# A nanobody against a Marinococcus cyclase

The target is a cyclase from Marinococcus.

Target sequence: MFKGVFEAQTVVPASREEVWNYFGDPVQLEEMTEFPEVEVESSGKTEAGAEIRLYLYFGIWKTVWDSVITYVDAPNAFQDEGKKLPFPFISWKHTHTFQELGPLTGVHDYIEFESVVPAWMVKCFLNGMFKNRKAFVVKQFSTENKRSSAF

Starting nanobody, numbered sequentially along the chain: QVQLVESGGGLVQAGGSLRLSCAASERTFNFDAMGWFRQAPGKEREFVAAIYLEVDVIDYADSVKGRFTISRDNNKNTISLQMNSLKPEDTAVYYCAAIDSEPRGGIPWFIIHWGQGTQVTVSS

The two are predicted to dock like this:
Amino acid sequence: MFKGVFEAQTVVPASREEVWNYFGDPVQLEEMTEFPEVEVESSGKTEAGAEIRLYLYFGIWKTVWDSVITYVDAPNAFQDEGKKLPFPFISWKHTHTFQELGPLTGVHDYIEFESVVPAWMVKCFLNGMFKNRKAFVVKQFSTENKRSSAF
Amino acid sequence: QVQLVESGGGLVQAGGSLRLSCAASERTFNFDAMGWFRQAPGKEREFVAAIYLEVDVIDYADSVKGRFTISRDNNKNTISLQMNSLKPEDTAVYYCAAIDSEPRGGIPWFIIHWGQGTQVTVSS
């Protein structure tokens, strides 16, 4: 068994409220994840006890990732934990934190995991995924940012 | 020393141009973003333009889009703001900002570094 921690930091050109509403909607994972392809099944509410099912597609292979929201402190933070996880994960706890940076928002992802493969292998994969996610999210808000000063 | 040093502010007539520069005394590759904010008297500090360095994305406030251009100079520690077609409404103190993030195991994760500000005054 291998334990690890992965962190990612993203500066988003939008208010904390806008960013919170975006990340609080699990369906957004479908767009920000290029590989594996993600399909989200959710009740549409981010609240403690809410369950989220993801279908992950690796070409012709399909697997399931079930999570439960374990903590919500809107608009500051929320946390999800793995309930049913695919190989190589044994456990997964993901803390999402949102910090106001004037008109911008700092998003911090803090992931604690256990896996059957070495932690450095998992971190390499997550690093690639989150780098792509970061670029997508920044671009998403850049083109749709209403610029609070103009209003 | 770890400082943001701004230059290029001043007095200009409406319709004129001005170029602001901001040099970071440290390596800018450690920053998540660099950009410009402004604050007019009696108003809150507002976003003007930013470069998101890791992803190389540029963003502008609607009020300056098409008139202002942010760029990263070949001297990797420097960003610039070219301000064209200036209006009296652009009168403000312009602040350079740089944002870094360090894993510290606690909150907050992000730190904004501010320059001292440079005054831009656009006369009618």

Every structure and binding outcome here is a computed prediction, with no affinity measurement behind it.

## CDR3 and the target's strands

Let's begin with two binder mutations together, D32P and F110Y. In CDR1, D32 rests against the target's V11. In CDR3, F110 nestles among the target's Q9, T10, V11, Q99, L101, G106 and V107, with a backbone hydrogen bond to Q99.

In this variant, the predicted interaction with the target is weakened. No reliable bound structure emerges, and we cannot separate the proline's effect from the tyrosine's. The starting design remains our template, the best design so far.

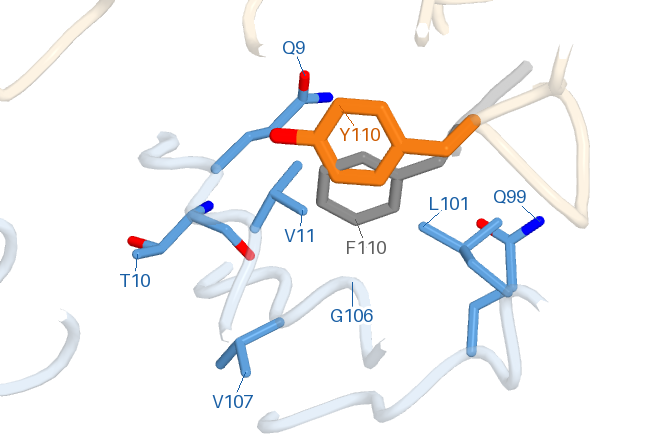
F110Y beside target Q9, V11, Q99 and L101, with the old side chain gray, the new one orange and the target's residues blue. Each close-up shows one of several predicted models, with close polar atoms joined by dashes; the text counts only contacts that most of the models share.

Next we pair S101Q with F110I. The binder's S101, also in CDR3, lies against target Q9, while F110 fills the site we just saw. Relative to the template, the pair is likely detrimental to binding. Again the model cannot place the binder with confidence. Branched isoleucine may be a poor substitute for a flat ring, though the glutamine could also contribute.

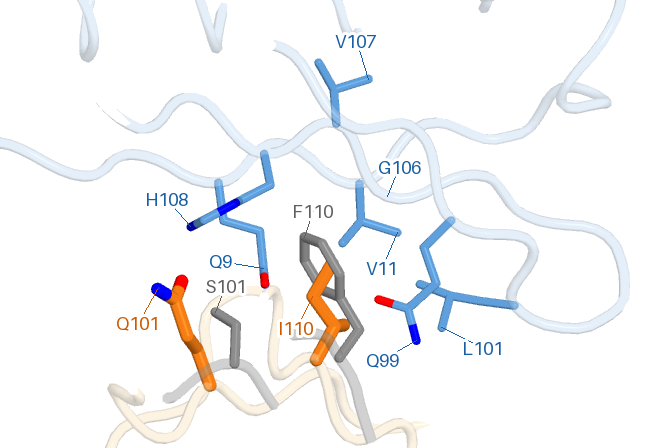
F110I and S101Q near target Q9, V11, Q99 and L101.

Now take P103M, at a CDR3 proline that only grazes target E7. In terms of binding, it presumably makes the binder inferior to the template. There is no dependable complex to inspect, but methionine may loosen the loop while offering nothing to the nearby negative charge.

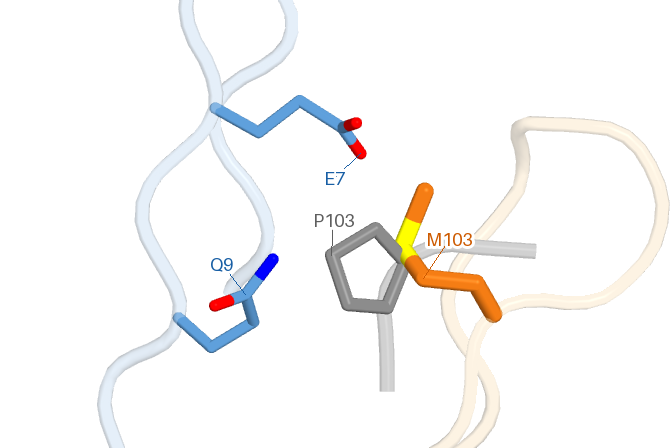
P103M beside target E7 and Q9.

F110N changes only the ring that sits between target V11, L101 and their neighbors. The modelled interaction is weakened, and the binding position becomes uncertain. A small polar amide probably cannot cover that greasy surface.

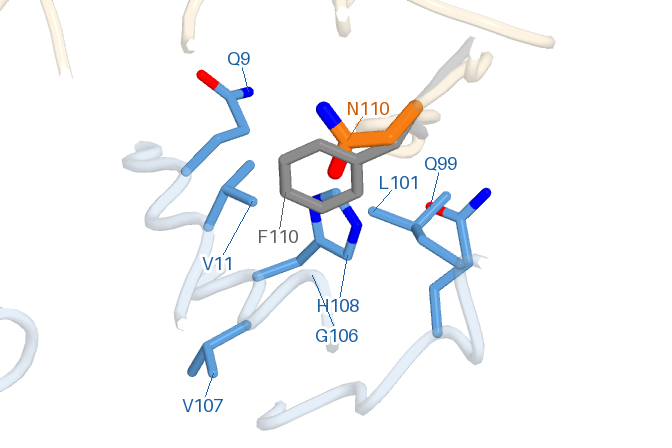
F110N among target V11, Q99, L101 and V107.

What about F110Y alone, adding a hydroxyl to that same ring? It is likely detrimental to binding, and it too yields no trustworthy pose. So tyrosine is costly even without D32P, perhaps because the site accommodates neither extra length nor extra polarity.

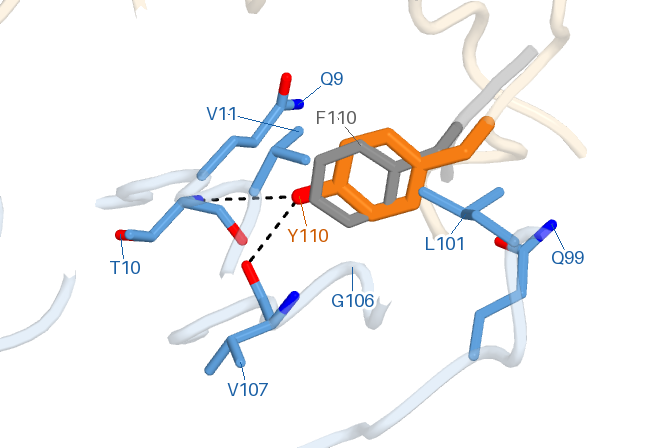
F110Y with target T10, V11, L101 and V107.

I99N replaces a CDR3 isoleucine that leans on target V11 and L101. This presumably leaves the binder inferior to the template. The model finds no convincing placement, plausibly because an amide gives up water at these hydrocarbons and gets no hydrogen bonds in return.

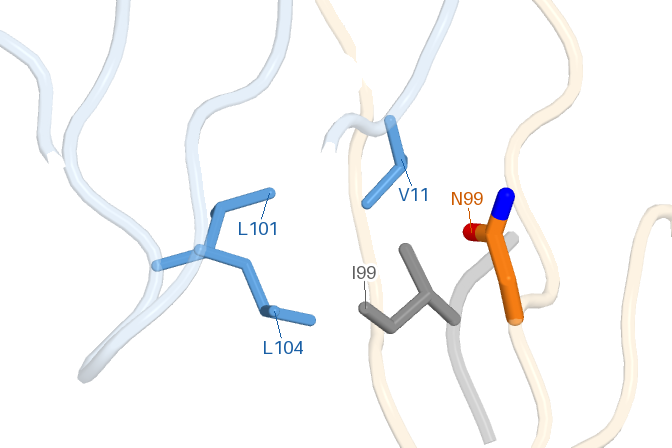
I99N facing target V11, L101 and L104.

Now combine I99A with P103R, changing both that isoleucine and the proline at the edge of target E7. In this variant, the predicted interaction is strengthened, and it becomes the template.

The binder's A99 keeps contact with V11, and R103 forms a salt bridge with E7. The loop's other contacts shift: binder P108 meets target H108, while binder W109 loses H108 and its backbone hydrogen bond to Q99. Binder V57 also leaves K139. The charge pair is an attractive explanation, and alanine keeps position 99 nonpolar, but neither mutation is tested alone.

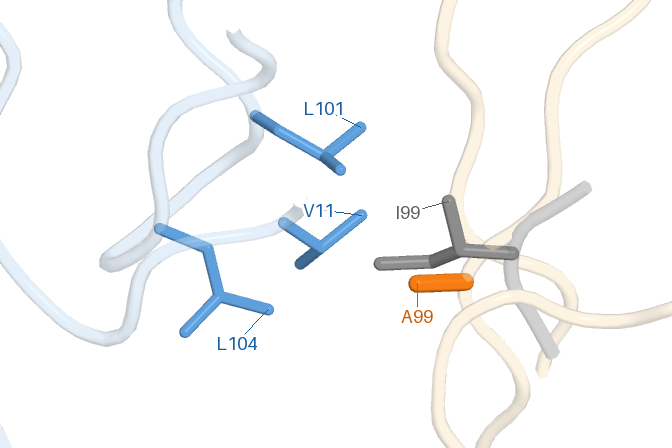
I99A facing target V11, L101 and L104.

## CDR1 and CDR2

D32S swaps the binder's aspartate against target V11 for a smaller, uncharged residue. It is likely neutral for binding, so the template stays. Serine still touches V11, suggesting that this contact does not need the charge.

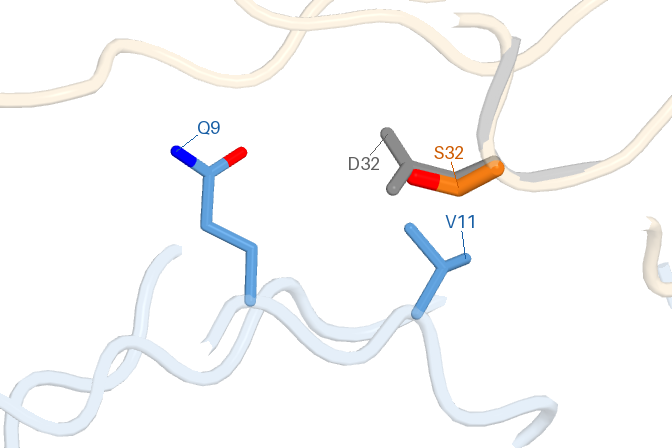
D32S near target Q9 and V11.

I58A trims a CDR2 residue that has no stable contact with the target. It presumably makes the binder inferior to the template. Alanine makes no contact either, while binder V57, Y60 and K65 gain contacts with target K139, T143 and E144, respectively. Those gains don't explain the decline; perhaps isoleucine supports CDR2 from within the nanobody.

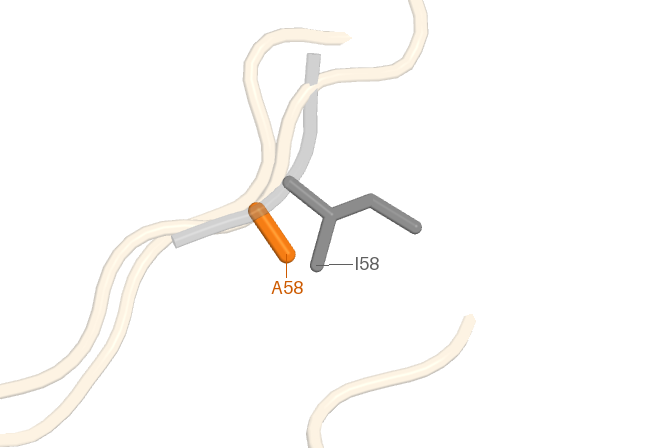
I58A, with no target residue close enough to be drawn.

## CDR3 around the aromatic anchor

Back in CDR3, P108F replaces the binder proline that now rests on target H108. The computed interaction is strengthened, and we carry this mutation forward. Phenylalanine reaches both H108 and Q9, and binder D32 gains a hydrogen bond to Q9. The broad ring probably covers more of the strand surface than proline can.

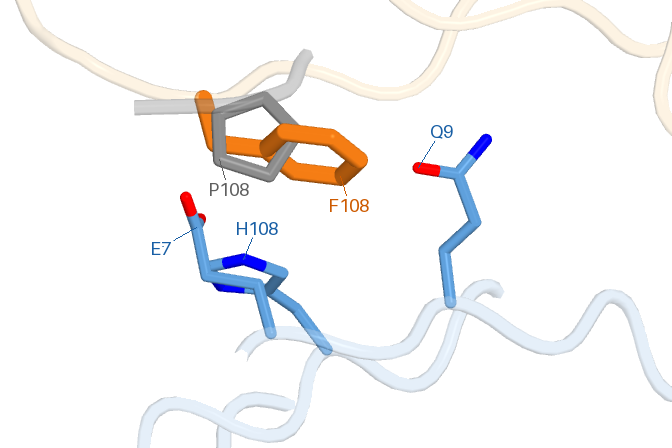
P108F beside target E7, Q9 and H108.

I111N alters a binder residue that only brushes target L101. It is likely beneficial for binding, and it joins the template. Asparagine brushes L101 just as lightly, so the contacts offer no explanation. A polar side chain may simply suit this peripheral position.

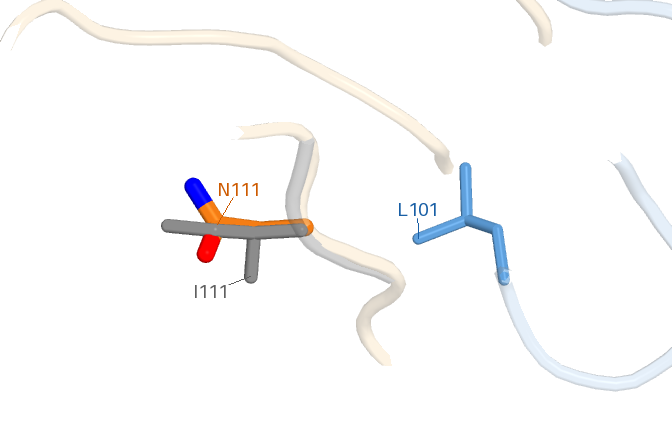
I111N next to target L101.

On this template we try F110Y again. The binder's phenylalanine now touches target Q9, V11, Q99, L101, G106, V107 and H108. Tyrosine presumably makes the binder far inferior to the template.

This time we can inspect the complex. Tyrosine keeps most of those neighbors, loses H108, and adds hydrogen bonds to the backbone of target T10 and V107. Binder S101 also gains a hydrogen bond to Q9. Why don't these bonds help? Possibly they fail to repay the cost of burying the hydroxyl and making room for it.

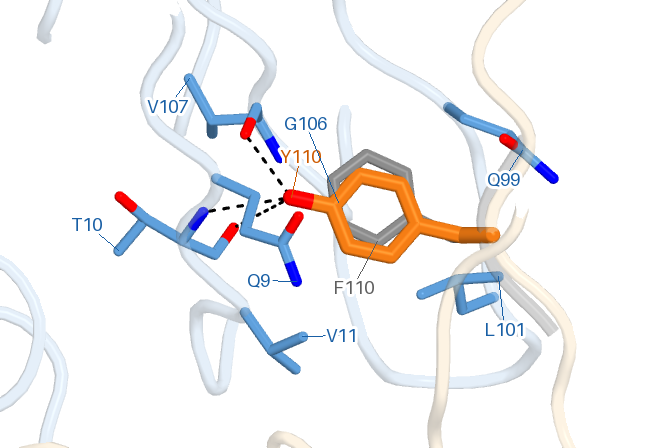
F110Y among target T10, V11, L101 and V107.

## The helix face and the strand edge

Y52M replaces a CDR2 tyrosine that spans target V11, P13 and the helix residue V138. The predicted interaction is greatly weakened. Methionine retains P13 and V138 but loses V11. Binder F37 gains target L104, while binder D59 slips from T143 and F110 from H108. A rigid ring may brace the junction of strand and helix better than a flexible chain.

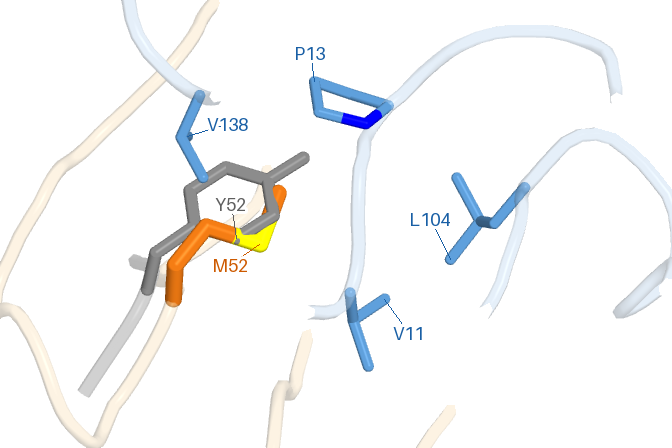
Y52M near target V11, P13, L104 and V138.

Now consider E54T, V57L and W109T together. In CDR2, E54 forms a salt bridge with target K134, and V57 touches V138 and K139. In CDR3, W109 lies against target Q99. The combination is likely beneficial for binding, and it becomes the template.

Binder T54 has no lasting contact, L57 keeps both helix partners, and T109 only skims Q99. Binder V55 gains V138, and framework W114 meets the target's P103. Y52 loses V11, so that particular contact seems dispensable. Leucine may fit the helix better, but we cannot credit any one mutation.

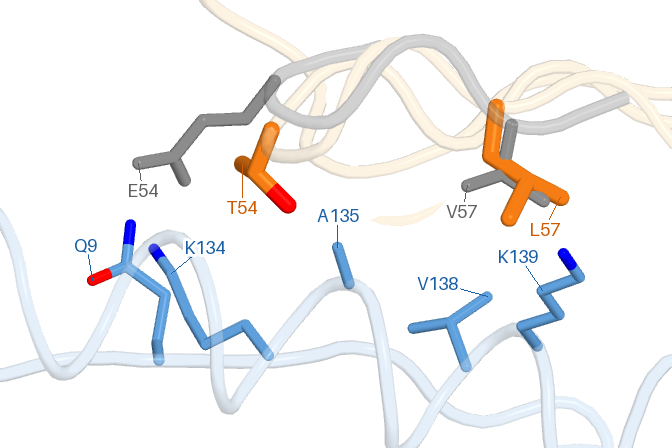
V57L and E54T by target K134, A135, V138 and K139.

S101P puts proline in place of the binder serine that now just skirts target Q9. It presumably makes the binder far inferior to the template. Proline sits more firmly against Q9, and binder D32 and T54 both engage K134. However, D32 loses its hydrogen bond to Q9, binder A33 leaves V11, and V55 leaves V138. Proline's constrained backbone may distort CDR3 and displace the neighboring loops.

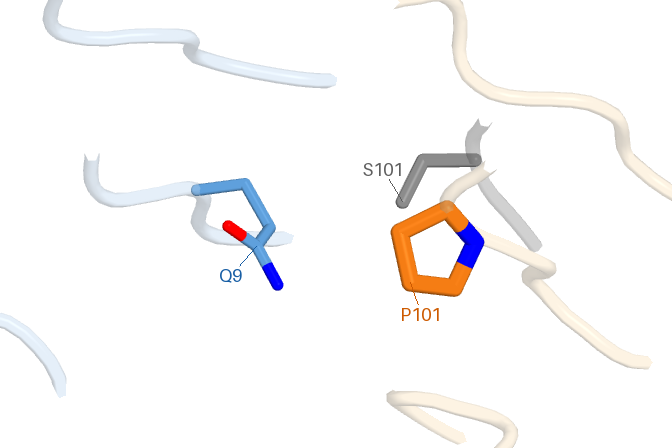
S101P beside target Q9.

## The interface as a whole

The best design carries E54T, V57L, I99A, P103R, P108F, W109T and I111N. It is predicted to bind far better than the starting nanobody, with a confidently modelled interface.

Final sequence: QVQLVESGGGLVQAGGSLRLSCAASERTFNFDAMGWFRQAPGKEREFVAAIYLTVDLIDYADSVKGRFTISRDNNKNTISLQMNSLKPEDTAVYYCAAADSERRGGIFTFNIHWGQGTQVTVSS

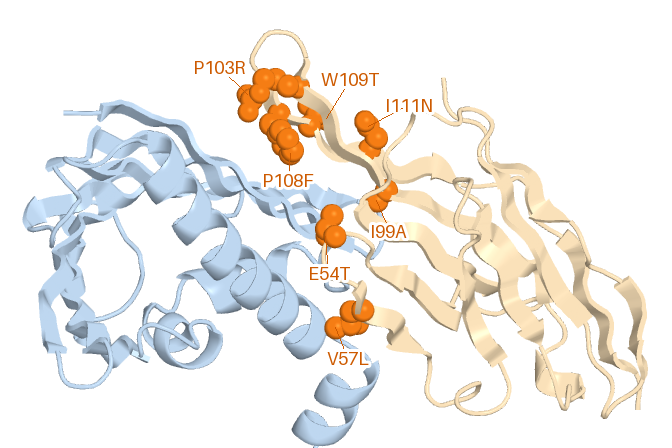
The whole final complex, with the target pale blue, the binder pale orange and the side chains that differ from the start as orange spheres.

So what does this target want? On its strands, the predictions favor phenylalanine at binder position 110, between target V11 and L101, with a backbone hydrogen bond to Q99. They favor another phenylalanine at 108, against target Q9 and H108. A nonpolar residue at 99 and an arginine at 103, facing target E7, do well together. Polar residues suit 111 and appear acceptable at 109.

Toward the helix, the predictions favor Y52 against target P13 and V138, flanked by nonpolar V55 and L57, with isoleucine kept at 58. Binder D59 hydrogen-bonds to T143 and D62 pairs with R147, though neither is tested by mutation. A salt bridge to K134 appears optional.

They argue against tyrosine or asparagine at binder position 110, asparagine at 99, methionine at 52 or 103, alanine at 58 and proline at 101. Above all, they favor preserving the aromatic fit and the loop shapes over simply adding hydrogen bonds.